Designing a helical minibinder for an acidic cupin surface

How does a small helical protein hold on to a sheet whose hydrophobic patches lie among many carboxylates? It has to cover the nonpolar side chains while finding partners for the charges it shields from water. That is the problem posed by our target, an (S)-ureidoglycine aminohydrolase cupin domain-containing protein from Actinomycetes.

Target sequence: MSDRLLSPDVLAHDLAPLTTLGDAEVGLWGMEPGVDHDTEADEVFVVLAGRGTVEFEDGEVVDLAPGVAVRLRAGERTTWTVTERLRKVYVAR

Starting binder: SEEEIRKNYKEAMVMKKQLEEIAERSDSETKKEIKKIIENLIEWLKKNPGGPASLHEFRKSVKSLARREGFDVEEFMKGVKEAQ

Structure prediction before any mutation:
């Protein structure tokens, strides 16, 4: 029973690994309004709540909103600008 | 490999210290949140000792918490390295 239920409410937490699926890891991540820079892992995420953008080195900017899904590739340098507390579920390897 | 497991453990311990330092400046609710995050990190490491992707995402989360709690993120992430 408990092994099937990963979280009773994924929006109650910003920062929690949930499970491993093969060699991929599934978890939750969030960011308060602000700007941050990162070098990414190989990842797919879906935005659960919040607003913002992620900008890639090539100048592409992706708008973030609930329901948006994004593919990140290892080594990509990104700039995250969050205007409304962002929460996402990710699968990363 | 045992080498990757050792590296992940060491990195996880650095992140634990970072989270503890953030908690010292935080209110009681945030302290409780951080305690839970530390518990999740340790449990995750036990279950996924060679899984570096979740540590990367955890590191991003430590940065986000530090920013929320008023740290200079660049200096903080560099200055809390206890391993030489």
């Amino acid at each position: 029973m408990s092994d099937r239920l990963l979280s009773p409410d994924v929006l109650a937490h910003d920062l929690a690994p949930l499970t491993t699926l093969g060699d991929a890891e599934v978890g939750l991540w969030g960011m308060e309004p602000g700007v941050d820079h990162d070098t990414e892992a190989d990842e797919v995420f879906v935005v659960l709540a919040g607003r913002g953008t992620v900008e890639f080195e090539d100048g592409e900017v992706v708008d973030l909103a609930p329901g948006v899904a994004v593919r990140l590739r290892a080594g990509e340098r990104t700039t995250w600008t969050v205007t409304e507390r962002l929460r996402k579920v990710y699968v990363a390897r | 490999s045992e080498e990757e497991i050792r590296k992940n453990y060491k990195e996880a311990m650095v992140m634990k210290k970072q989270l503890e330092e953030i908690a010292e400046r935080s209110d009681s609710e945030t302290k409780k949140e951080i305690k839970k995050i530390i518990e999740n990190l340790i449990e995750w490491l036990k279950k996924n000792p060679g899984g570096p992707a979740s540590l990367h995402e955890f590191r991003k989360s430590v940065k986000s918490l530090a920013r929320r709690e008023g740290f200079d993120v660049e200096e903080f992430m560099k200055g809390v390295k206890e391993a030489q």

The binder meets the target with its second and third helices. Every structure and outcome here comes from computation, with nothing measured. Each variant is made from, and compared with, the reference, the best design so far. Mutated residues always belong to the binder.

What happens when K60->E, L65->A and R68->K are combined in helix 3? K60 lies against target W29 and forms salt bridges with D38 and E40, L65 grazes target L15, and R68 rests on target E32. Computed binding goes down, and no reliable bound arrangement emerges. Placing a carboxylate among acids is a plausible cause, though the mutations cannot be separated.

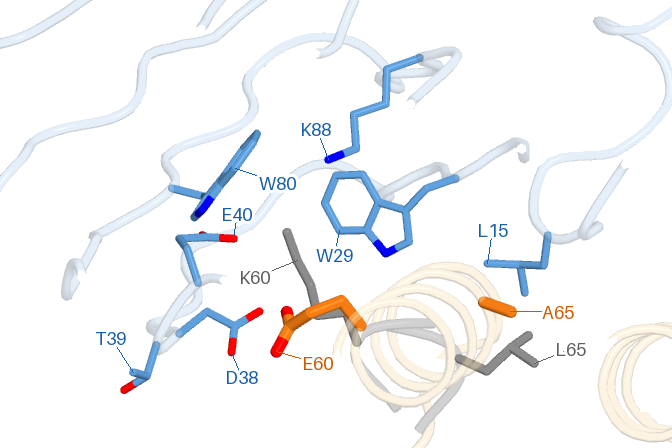
K60->E and L65->A, overlaid on the earlier pose near target L15, W29, D38 and E40, with old side chains gray, new ones orange and target residues blue. In every panel, a dashed line is a polar contact in that particular model; the text counts only contacts that most of the models share.

What about K63->E alone? This helix 3 lysine pairs with target D36 and hydrogen-bonds to the backbone of H37. The mutation is predicted to be deleterious, leaving the pose uncertain. Glutamate probably turns attraction to D36 into repulsion.

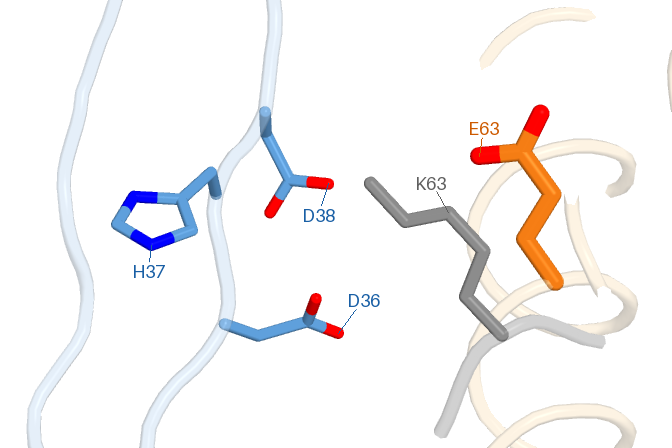
K63->E beside target D36, H37 and D38.

How do E57->D, K60->Y and S61->K fare together? E57 touches target Y90 and pairs with K88, close to the acids E40 and E43. K60 bridges target D38 and E40, and S61 contacts target L15. The variant underperforms in silico, with no dependable pose. Losing the charge at 60 may matter, as may crowding L15 with a lysine.

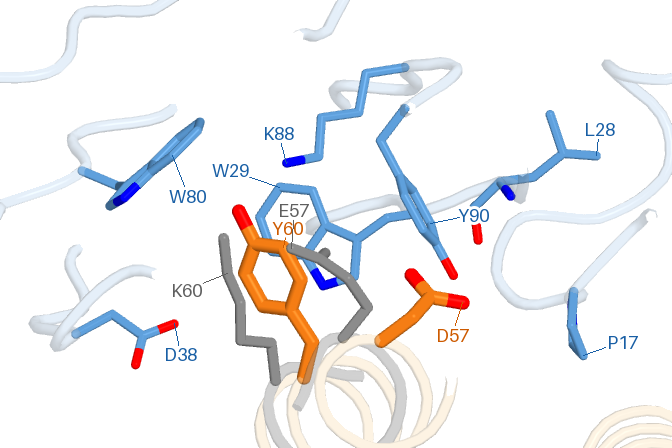
K60->Y and E57->D, overlaid on the earlier pose near target W29, D38, K88 and Y90.

And if K60->T is the only mutation, replacing the lysine that spans target W29, D38 and E40? It is predicted to diminish binding, and the binder's placement is again unclear. Threonine presumably lacks both the reach and the charge to serve those acids.

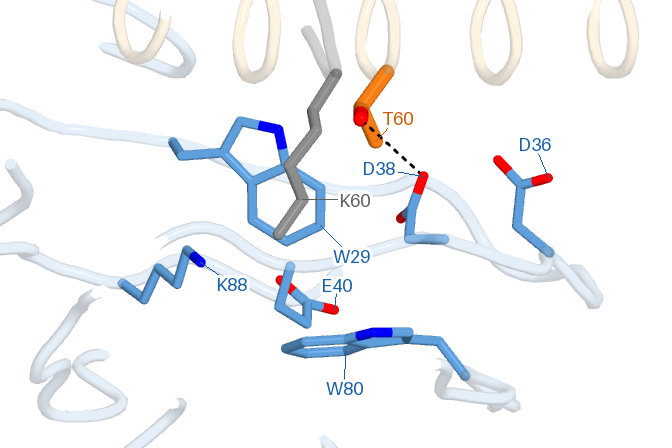
K60->T near target W29, D38 and E40.

What does E33->R do in helix 2, where the glutamate sits near the like charge of target D14? Computed binding goes up sharply, and this becomes the reference. R33 has no lasting target contact, so relief of repulsion is the likely benefit. Elsewhere, binder S1, W44 and K47 gain contacts with target D23, A16 and P17, respectively.

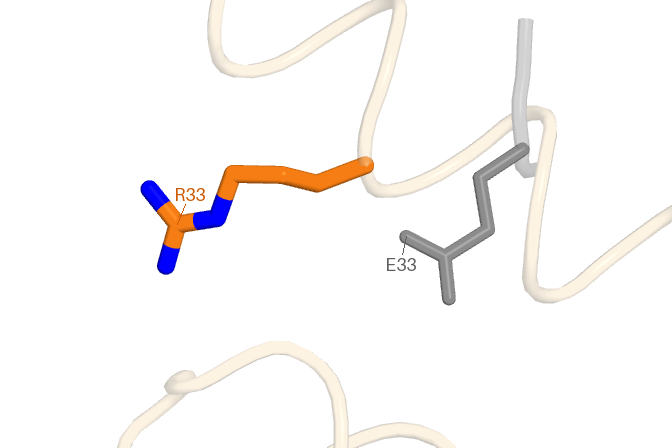
E33->R, with the old binder overlaid on the new pose and no target residue near enough to show.

Do Q18->L in helix 1 and D27->G in the following loop matter, when neither original residue keeps contact with the target? The pair is predicted to be deleterious. The new residues stay clear too, but the pose shifts: R33 pairs with target D14 and E32, while the new contacts of S1, W44 and K47 disappear. The contacts offer no clear explanation.

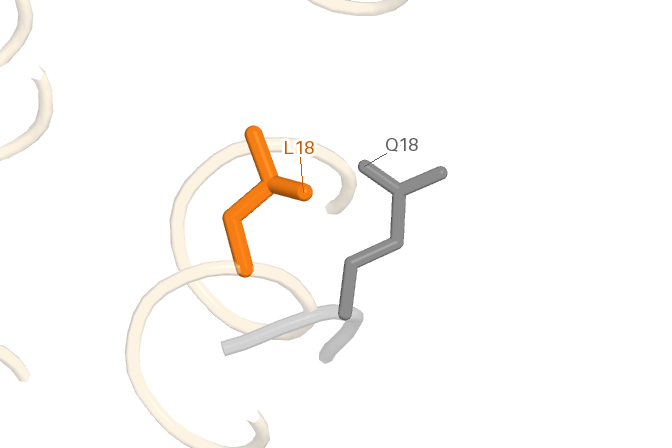
Q18->L, with the old binder overlaid on the new pose and no target residue within range.

What if A53->R and E57->F enlarge two helix 3 side chains? A53 lies against target E25 and bonds to it through the backbone, while E57 pairs with target K88 and touches Y90 and A92. Computed binding goes down. R53 reaches target R93 and F57 meets W29, E43 and Y90, but the backbone bond at 53 and the K88 salt bridge are lost. Added bulk may be poor compensation for those polar contacts.

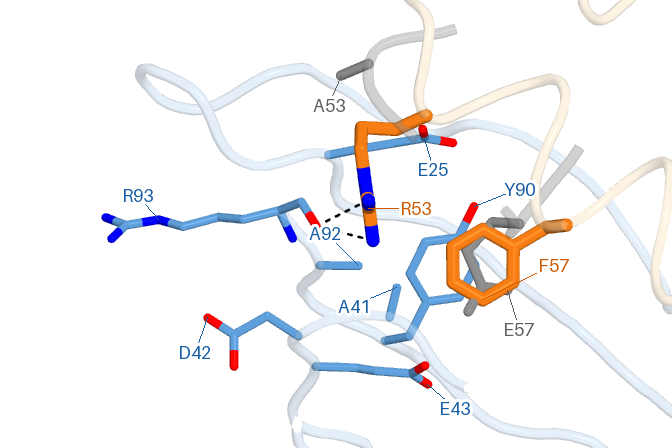
E57->F and A53->R among target E25, E43, Y90, A92 and R93.

How about P52->W with A53->V, at the start of helix 3? P52 only brushes target E25, which A53 holds more closely. The variant underperforms badly in silico and yields no trustworthy pose. This end of the helix may have little room, though either mutation could be responsible.

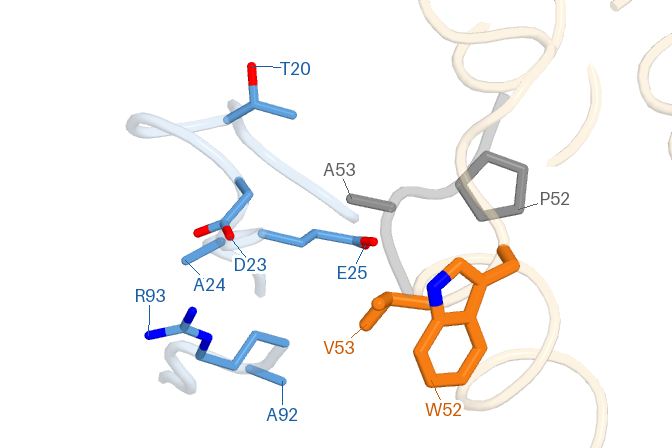
A53->V and P52->W near target E25, A92 and R93.

What does one methyl group do in S61->T, where serine just skims target L15 and W29? It is predicted to boost binding and is carried forward. T61 settles against L15, probably improving hydrophobic packing while keeping a hydroxyl. The gain comes even though binder E57 loses its salt bridge to target K88.

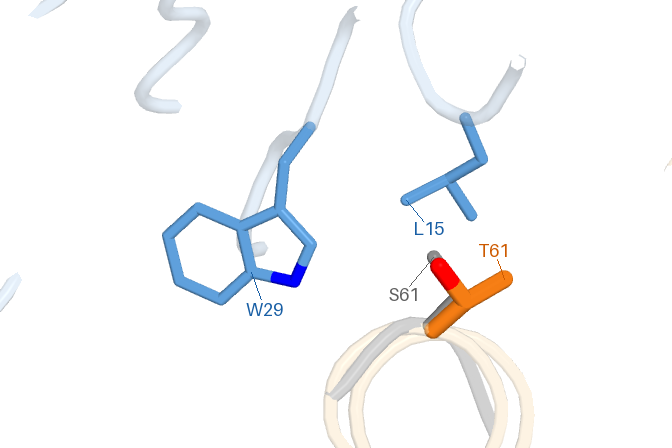
S61->T beside target L15 and W29.

What follows from K60->H, at the lysine that covers target W29 and pairs with D38 and E40? Computed binding falls. Histidine keeps the W29 contact and hydrogen-bonds to D38, but both salt bridges go. As with the earlier replacements, the likely shortfall is a full positive charge.

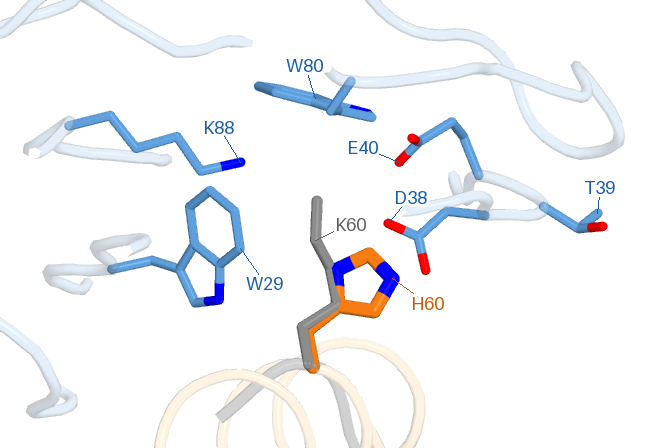
K60->H near target W29, D38 and E40.

What of S28->G with R67->H? S28, in helix 2, has no regular target partner, while R67, in helix 3, touches target M31 and E32, bonds to the V35 backbone and pairs with D36. This variant outperforms in silico and becomes the reference. H67 bonds to the backbone of target E32 and P33, binder R68 gains contact with E32, and G28 stays away from the target. Neither mutation can be credited alone.

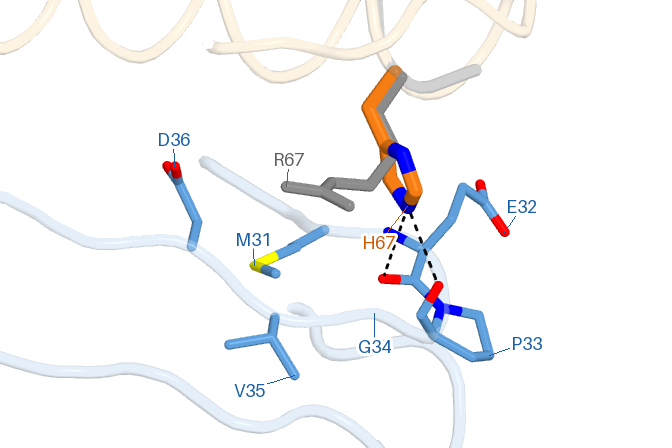
R67->H along the target stretch from M31 to D36.

How does the binder respond to G51->A, P52->S and E57->Q? G51, in the loop before helix 3, has no stable contact, P52 grazes target E25, and E57 touches target Y90 and A92 near the like charge of E43. The set is predicted to be beneficial, and all three are kept. The pose shifts, A51 meets target E25, and S52 bonds to it through the backbone. Q57 hydrogen-bonds to target W29, E43 and K88, and R33 pairs with D14 and E32. A neutral amide plausibly suits these mixed charges, but the credit is shared.

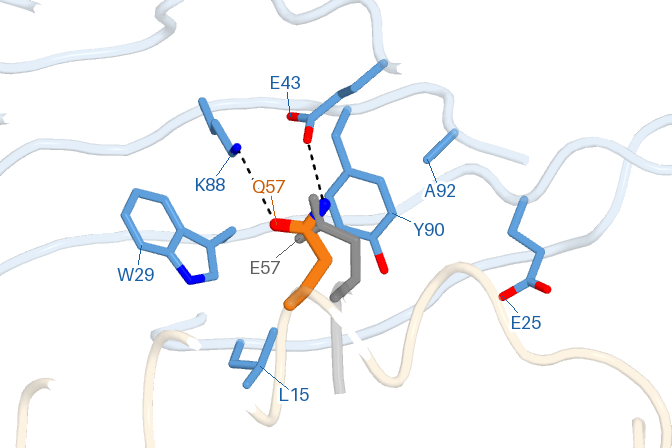
E57->Q among target W29, E43, K88 and Y90.

What does R68->L do, now that this arginine pairs with target D36 and bonds to the backbone of E32 and P33? It is predicted to diminish binding. Leucine still touches E32 but cannot make those polar links, and new bonds from binder H67 to target V35 and D36 apparently fail to compensate.

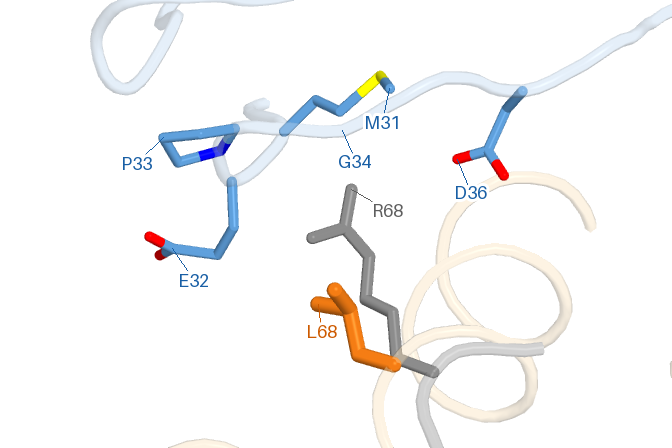
R68->L near target E32, P33 and D36.

What about reverting with H67->R, where histidine now only brushes target V35 and D36? The mutation is predicted to be neutral, so the reference stands. R67 bonds to the V35 backbone and pairs with D36, while binder R68 loses its own D36 salt bridge. The arginines seem to trade one partner, which cautions against crediting histidine for the earlier gain.

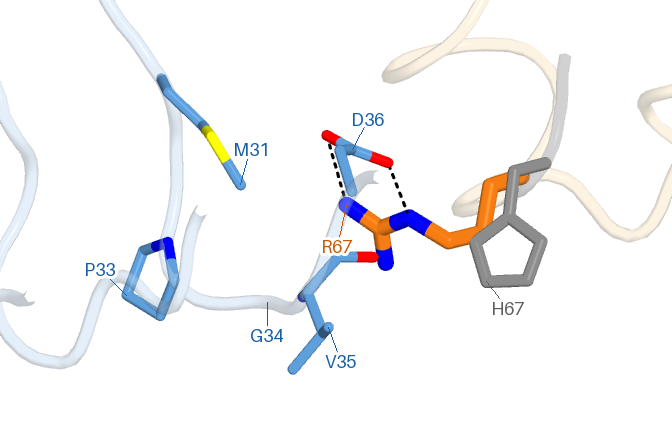
H67->R near target V35 and D36.

And A53->D, where alanine nestles among target E25, A92 and R93? Computed binding drops steeply. Aspartate keeps only the R93 contact, and binder S52, S54 and H56 lose hydrogen bonds to target E25, T39 or Y90. Extra size and a negative charge beside E25 probably unseat this end of the helix.

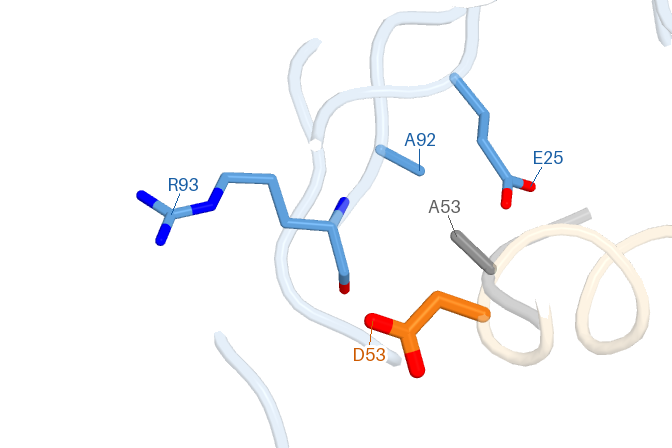
A53->D among target E25, A92 and R93.

What does N40->I do in helix 2, where asparagine bonds to the backbone of target L15 and touches A16? Computed binding is essentially unchanged, and N40 stays. Isoleucine only skims target L15, A16 and P17, and binder R33 loses its salt bridge to E32. The contacts do not explain why these losses cost so little.

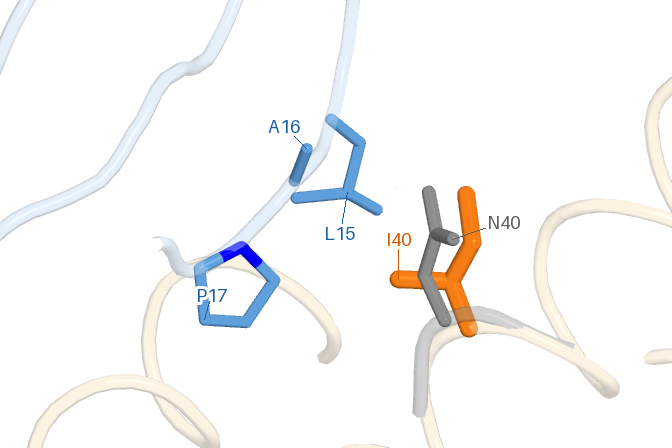
N40->I beside target L15, A16 and P17.

The best design carries S28->G, E33->R, G51->A, P52->S, E57->Q, S61->T and R67->H. It far outperforms the start in silico, with a confidently modelled interface.

Final binder: SEEEIRKNYKEAMVMKKQLEEIAERSDGETKKRIKKIIENLIEWLKKNPGASASLHQFRKTVKSLAHREGFDVEEFMKGVKEAQ

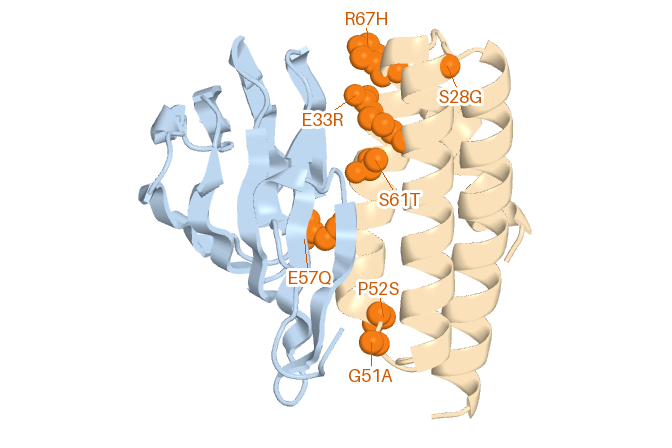
The final complex, with the target pale blue, the binder pale orange and the side chains that differ from the start as orange spheres.

So what does this target want? The predictions favor positive charge facing its acids: binder K60 at target D38 and E40, K63 near D36 and H37, R68 at D36, and arginine over glutamate at 33, near D14. They favor small residues at binder positions 51 to 53, where backbone bonds hold target E25, and threonine at 61 against target L15. Binder Q57 fits between target E43 and K88, although it was never tested alone. Binder I37, W44 and F58, never varied, cover the target strand around L15 and P17 in the model. Positions 40 and 67 appear more tolerant. The predictions argue against acids at binder positions 33, 53 and 63, bulk at the start of helix 3, and removing the positive charge at 60 or 68.